Residue replacements in a nanobody directed at a Bacillaceae BRCT domain-containing protein

The target was a BRCT domain-containing protein from Bacillaceae, with the sequence: MKENHSIAGKNFVITGRLSKTRREVASEIIANGGNMMGAVTAKTDYLIIGQRFGNTKTSAAFRHGTYTITEDELYKMIEKEY

The starting nanobody, numbered sequentially like the target, was: QVQLQESGGGSVQAGGSLRLSCVASGSISSILSMDWYRQAPGKQRELVAGINGDDYPFYGDFVKGRFTISRDNAKNTVYLQMDSLKPEDTAVYYCAALLRLRGGRATYYWGHGTQVTVSS

Predicted complex (target, then binder):
Amino acid sequence: MKENHSIAGKNFVITGRLSKTRREVASEIIANGGNMMGAVTAKTDYLIIGQRFGNTKTSAAFRHGTYTITEDELYKMIEKEY
Amino acid sequence: QVQLQESGGGSVQAGGSLRLSCVASGSISSILSMDWYRQAPGKQRELVAGINGDDYPFYGDFVKGRFTISRDNAKNTVYLQMDSLKPEDTAVYYCAALLRLRGGRATYYWGHGTQVTVSS
């Protein structure tokens, strides 16, 4: 199976509620070679922003310069091939 | 560019109430949340409250139910209702907007602040 270059080796954090469950989203990211993190750090590549998010992860994303993406943007990245 | 204008600050006796307002103008479509921070002399700026685009509020730990944040989306205005004020609430209160820039990075834009003074 060819790697998904948009996802493989990238570190993801989720904040807020998504349309799919966190387990489903995490499974799709992991299946494409990505990694899930519980907190935003300097090593985090993307913060996925859902609904009803609080301040903790978004303020960390600001401090670390972390890119933010929406659920739709994530699924566009997953749909892309090599 | 976003501009933020705070209002509603002033002096009040302990136990009193104030209502702060923050009006956002400019390129406001990318605002993720509108927040209130405060800074007392000699202390670090700290989160008081915030409200995101789906009207979900969040509060700093010290608030303990005394403050309520709300938003009027039609007026691009966020309100902070402050009740049961204490002398330790004395600070400059800053409105802040967290924006998602075109490249995906998030950044804060800050208002000039409004003074709140609570006397015993």

All structures and effects described here were computed from predicted complexes, not measured.

Gly53Tyr, in the nanobody's CDR2, strengthened the modelled interaction. The glycine had made no steady contact, whereas the tyrosine lay against target Phe53 and hydrogen-bonded to the backbone of target Gly50. Binder Asp54 stopped packing against target Arg52. The gain may have come from the added contacts or from replacing a flexible glycine, and this mutant became the parent.

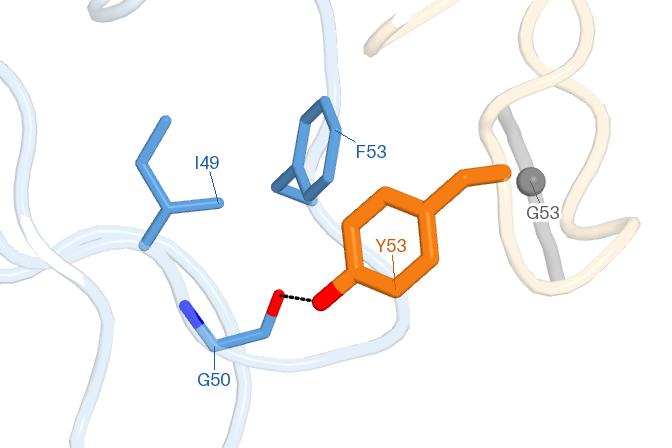
Gly53Tyr near target Ile49, Gly50 and Phe53, with the old side chain in gray, the new one in orange and target residues in blue. These views use one predicted model apiece and draw its polar contacts as dashes; the description keeps to bonds found in a majority of the models.

Phe58Tyr, also in CDR2, made the modelled interaction stronger. Both rings rested on target Gly54 and Asn55, and a hydrogen bond appeared elsewhere, between binder Asp35 and target Asn55. The hydroxyl gained no partner of its own on the target, so its benefit may have been indirect. The replacement was carried forward alongside Tyr53.

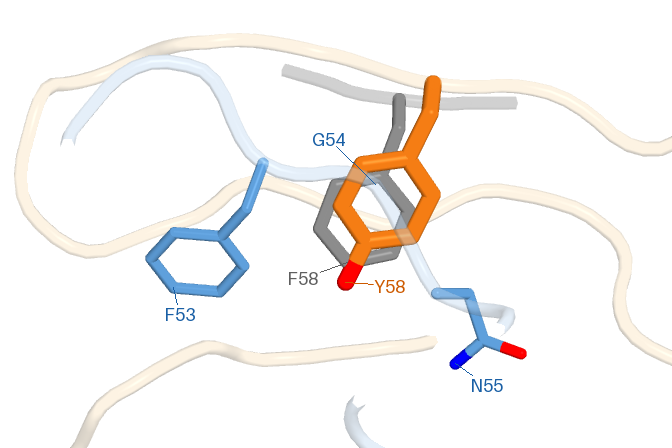
Phe58Tyr with target Phe53, Gly54 and Asn55.

With Arg100Leu in CDR3, the modelled interaction weakened. The arginine had formed a salt bridge with target Glu73 and hydrogen bonds to the side chain and backbone of target Thr68. Leucine kept only the packing against Thr68, and binder Gly104 also lost a hydrogen bond to that residue. The site appeared to need polar groups that a hydrocarbon side chain cannot supply, and Arg100 was retained.

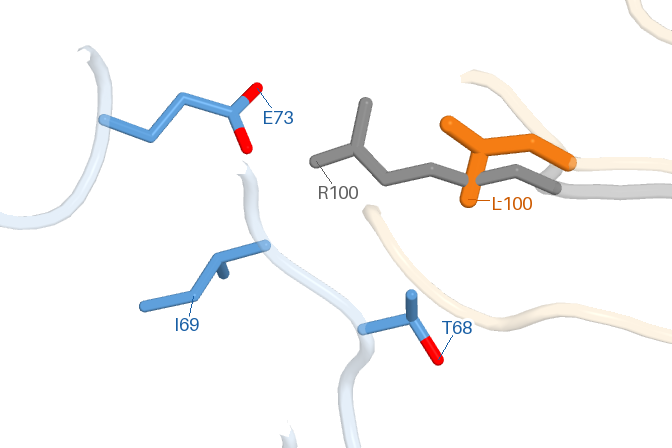
Arg100Leu with target Thr68, Ile69 and Glu73.

Tyr108Pro, further along CDR3, gave a weaker modelled interaction. Proline still touched target Phe62 but could not reproduce the tyrosine's hydrogen bond to target Asn55. Binder Ala106 gained packing against target Ala61 and Phe62 and a backbone hydrogen bond with target Thr66, yet the parent remained ahead. The lost hydrogen bond, the smaller ring or proline's constraint on the backbone could each have contributed.

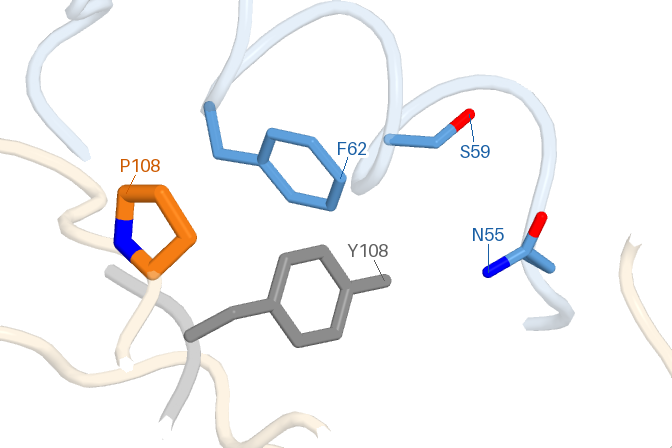
Tyr108Pro with target Asn55, Ser59 and Phe62.

The CDR3 replacement Gly104Met weakened the modelled interaction. The glycine backbone had hydrogen-bonded to both the backbone and the side chain of Thr68, on a target strand, while methionine only grazed target Tyr67 and Thr68. Binder Arg100 also lost its bond to the Thr68 side chain, although binder Ala106 gained a backbone bond with target Thr66. A side chain here probably disturbed the loop's close approach to the strand, and the mutant was set aside.

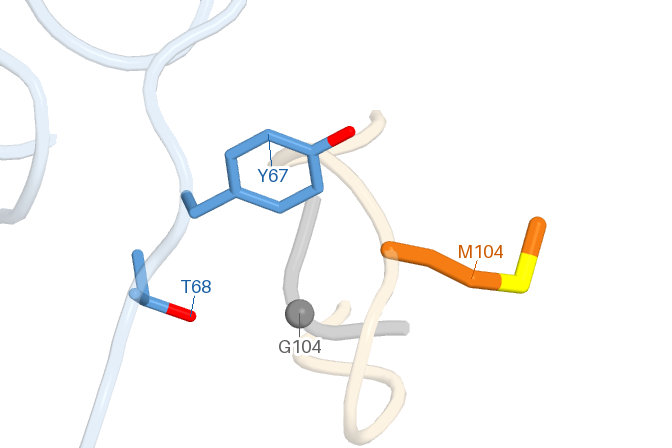
Gly104Met with target Tyr67 and Thr68.

Asp54Glu in CDR2 left the modelled interaction much weaker than the parent's. Aspartate had packed against target Gln51 and hydrogen-bonded to the backbone of target Arg52, and glutamate preserved only the packing. Because the charge was unchanged, the extra methylene was the likely cause, placing the carboxylate poorly for this target loop.

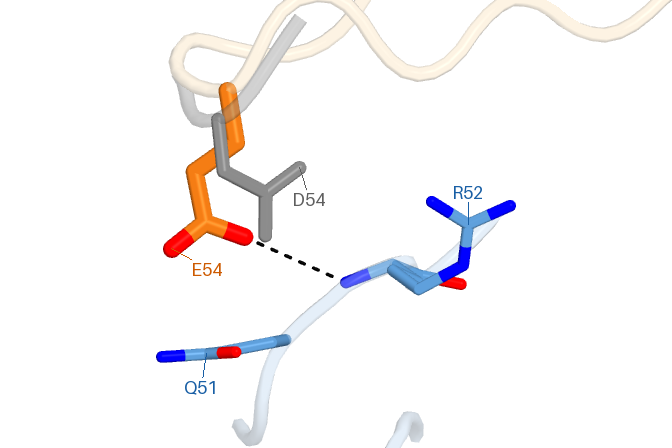
Asp54Glu with target Gln51 and Arg52.

For Gly104Asp, the modelled interaction was much weaker. Like methionine, aspartate lost the glycine's hydrogen bonds to target Thr68 and made only marginal contact with Tyr67 and Thr68. New contacts from binder Ala106 to target Ala61 and Thr66 did not compensate. Both a hydrophobic and a charged side chain had now disrupted the same bonds, suggesting that glycine's small size or backbone freedom was what mattered.

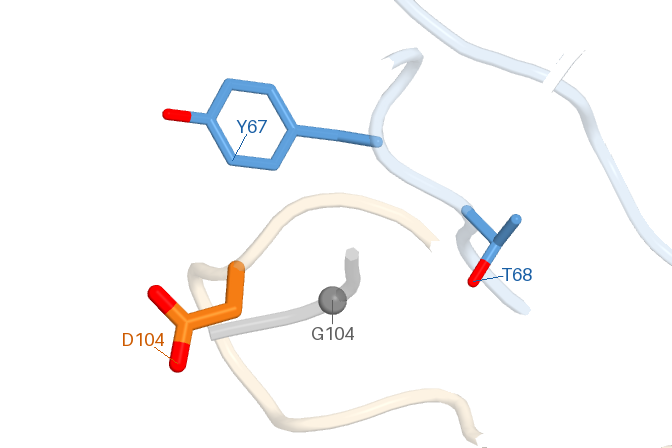
Gly104Asp with target Tyr67 and Thr68.

Leu98Trp, in CDR3, greatly weakened the modelled interaction. The leucine had rested against Thr58 on a target helix. The mutant could not be placed on the target with confidence, so its contacts could not be interpreted, although an indole ring may simply have been too bulky for the space.

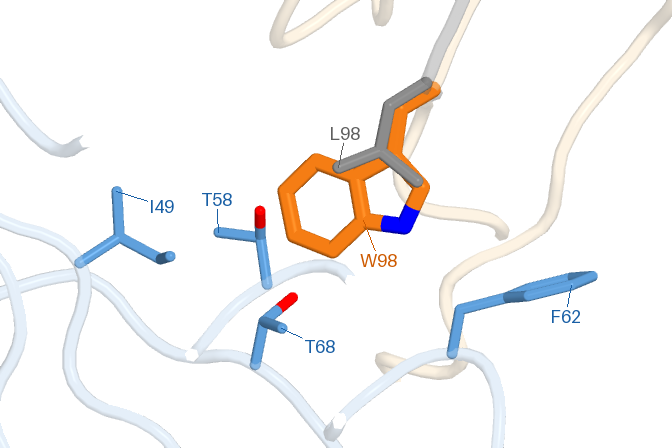
Leu98Trp with target Ile49, Thr58, Phe62 and Thr68.

Leu98Val also produced a far weaker modelled interaction. The shorter valine kept no steady contact with target Thr58 or any other target residue. Taken with the tryptophan result, this pointed to a narrow size preference that leucine met, and Leu98 stayed in the parent.

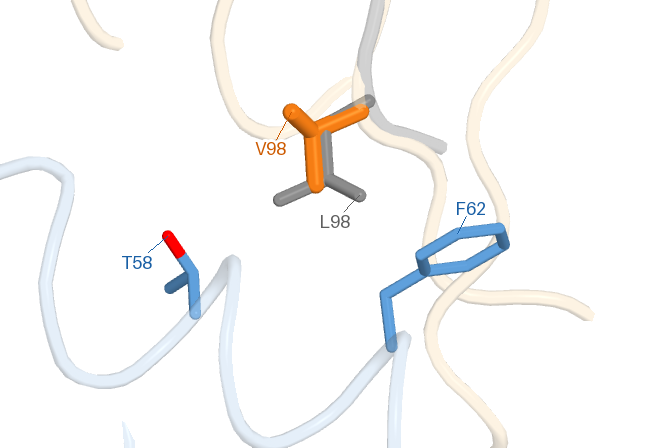
Leu98Val with target Thr58 and Phe62.

Tyr53Asn left the modelled interaction about the same. Asparagine lacked the tyrosine's hydrogen bond to the backbone of target Gly50 and only brushed target Phe53. Those contacts therefore seemed dispensable, and the earlier gain at this CDR2 position may have owed more to removing glycine than to adding a ring. The parent kept Tyr53.

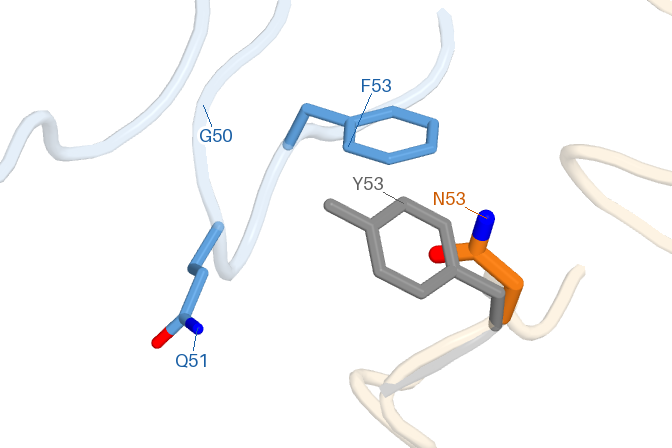
Tyr53Asn with target Gly50, Gln51 and Phe53.

After Tyr56Arg in CDR2, the modelled interaction was much weaker. The tyrosine had packed against target Arg52 and Phe53, neighbours well suited to an aromatic ring, and the mutant yielded no reliable bound arrangement. Losing the ring and bringing a positive charge near Arg52 were plausible but unconfirmed causes.

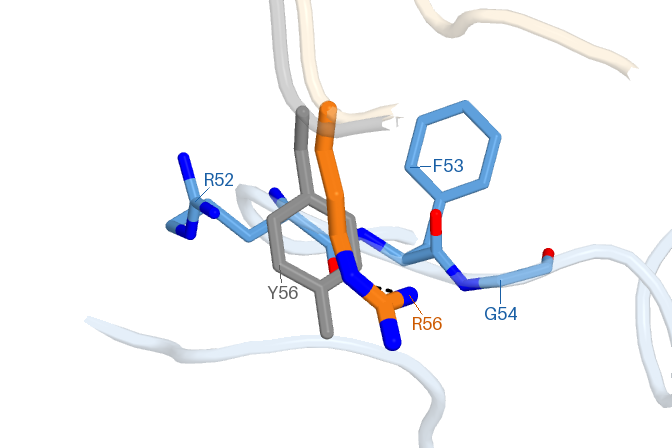
Tyr56Arg with target Arg52, Phe53 and Gly54.

Asp54Gln weakened the modelled interaction relative to the parent. Glutamine kept both the packing against target Gln51 and the hydrogen bond to the backbone of target Arg52, so the contacts did not explain the decline. Glutamine and glutamate are both longer than aspartate, which suggested that the short side chain fitted best.

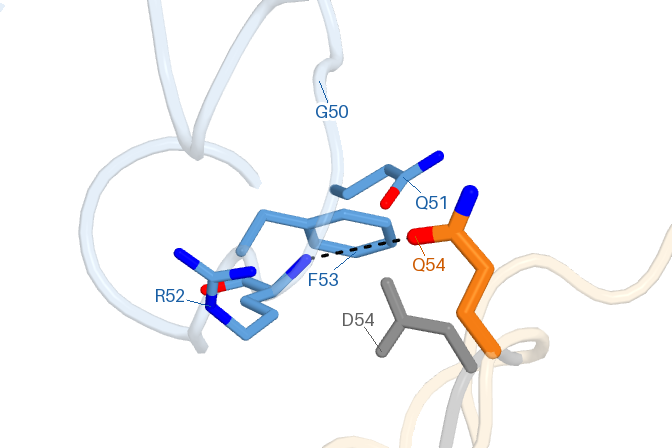
Asp54Gln with target Gly50, Gln51, Arg52 and Phe53.

The modelled interaction was essentially unchanged by Arg100His. Histidine preserved the packing and hydrogen bonds at target Thr68 and exchanged the salt bridge to target Glu73 for a hydrogen bond. Binder Gly104 lost a bond to Thr68, while binder Arg105 gained packing on target Thr66, as did binder Ala106 on target Ala61 and Phe62. Set beside the leucine result, this suggested that hydrogen bonding mattered more here than a full positive charge. Arg100 remained in the parent.

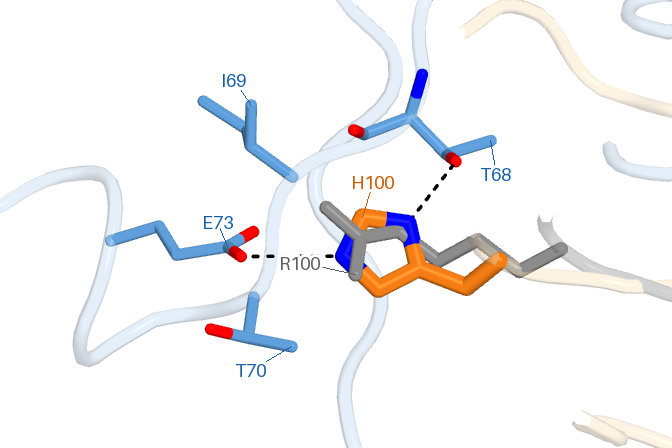
Arg100His with target Thr68, Ile69, Thr70 and Glu73.

Asn52Phe, in CDR2, sharply weakened the modelled interaction. The asparagine had packed against target Phe53 and hydrogen-bonded to its backbone. No trustworthy complex emerged for the mutant. A phenyl ring cannot form that bond and may also have crowded the target loop.

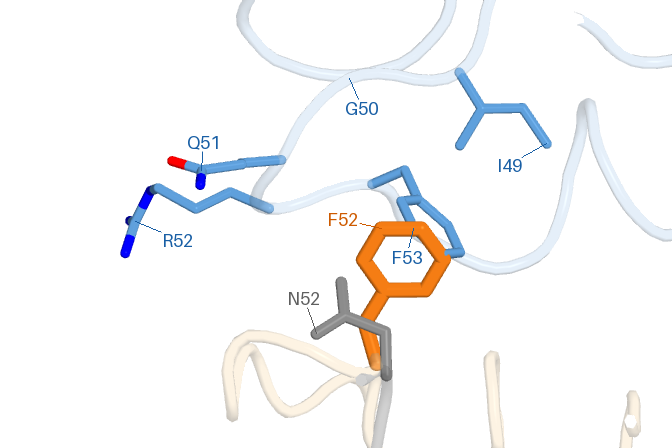
Asn52Phe, laid onto the parent's pose, with target Ile49, Gly50, Gln51, Arg52 and Phe53.

Ala106Leu, in CDR3, made the modelled interaction much stronger. Alanine had made only slight contact with target Phe62, Thr66 and Thr68. Leucine packed against Thr58, Ala61 and Phe62 on the target helix and against Thr68 on the strand. Its branched side chain appeared to fill a largely nonpolar space between the two that a methyl group had left open. This mutant became the new parent.

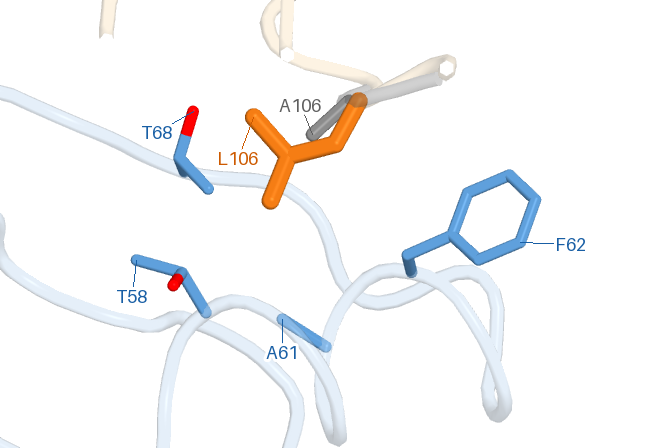
Ala106Leu with target Thr58, Ala61, Phe62 and Thr68.

Arg105Lys, at the adjacent CDR3 position, had little effect on the modelled interaction. Lysine kept the packing against target Gly65 and Tyr67 but lacked the arginine's hydrogen bonds to Tyr67 and the Gly65 backbone. Those bonds seemed to add little as long as a long, basic side chain lay across this surface. Arg105 was retained.

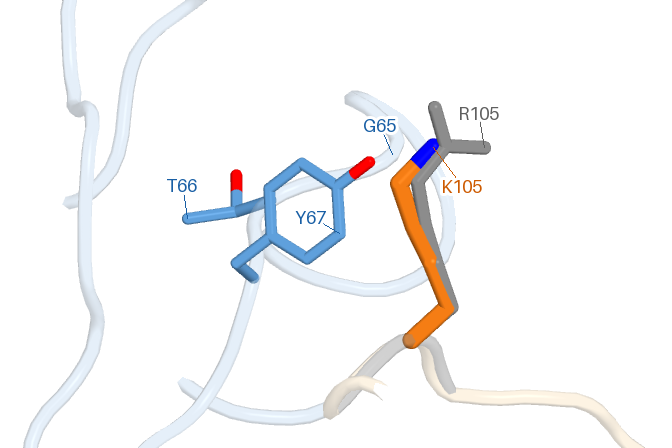
Arg105Lys with target Gly65, Thr66 and Tyr67.

The best design overall was Gly53Tyr/Phe58Tyr/Ala106Leu, whose interface was predicted with confidence and whose modelled interaction was much stronger than that of the starting nanobody. Its sequence was: QVQLQESGGGSVQAGGSLRLSCVASGSISSILSMDWYRQAPGKQRELVAGINYDDYPYYGDFVKGRFTISRDNAKNTVYLQMDSLKPEDTAVYYCAALLRLRGGRLTYYWGHGTQVTVSS

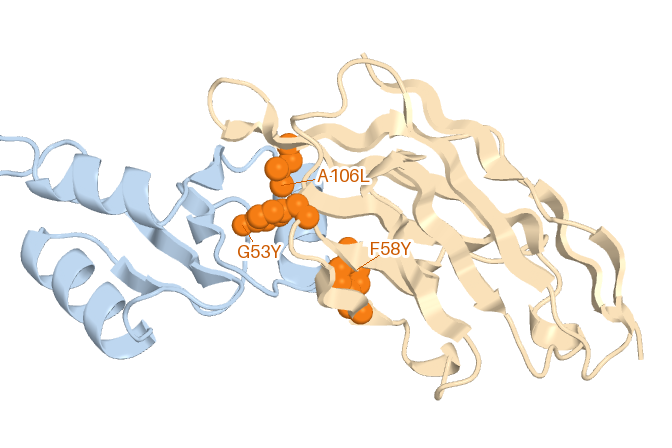
The whole final complex, with the target in pale blue, the binder in pale orange and the side chains that differ from the start as orange spheres.

Along the target loop from Gly50 to Gly54, the predictions favored a CDR2 with short polar side chains, Asn52 and Asp54, bonding to the target backbone, and an aromatic Tyr56 against target Arg52 and Phe53. Binder position 53 accepted tyrosine or asparagine, and tyrosine was preferred to phenylalanine at binder position 58. In the final model, target Asn55 was packed against binder Leu47 and Tyr58 and hydrogen-bonded to binder Asp35 and Tyr37.

At the target helix and strand, the predictions favored medium-sized hydrophobic residues in CDR3, with Leu98 on target Thr58 and Leu106 among target Thr58, Ala61, Phe62 and Thr68. They also favored binder Tyr108 against target Phe62, glycine at binder position 104 for backbone bonding to target Thr68, and arginine or histidine at binder position 100 to engage target Thr68 and Glu73. Either arginine or lysine served at binder position 105. The binder replacements they disfavored were a bulky ring at 52, longer side chains at 54, arginine at 56, a larger or smaller residue at 98, a nonpolar residue at 100, an added side chain at 104 and proline at 108.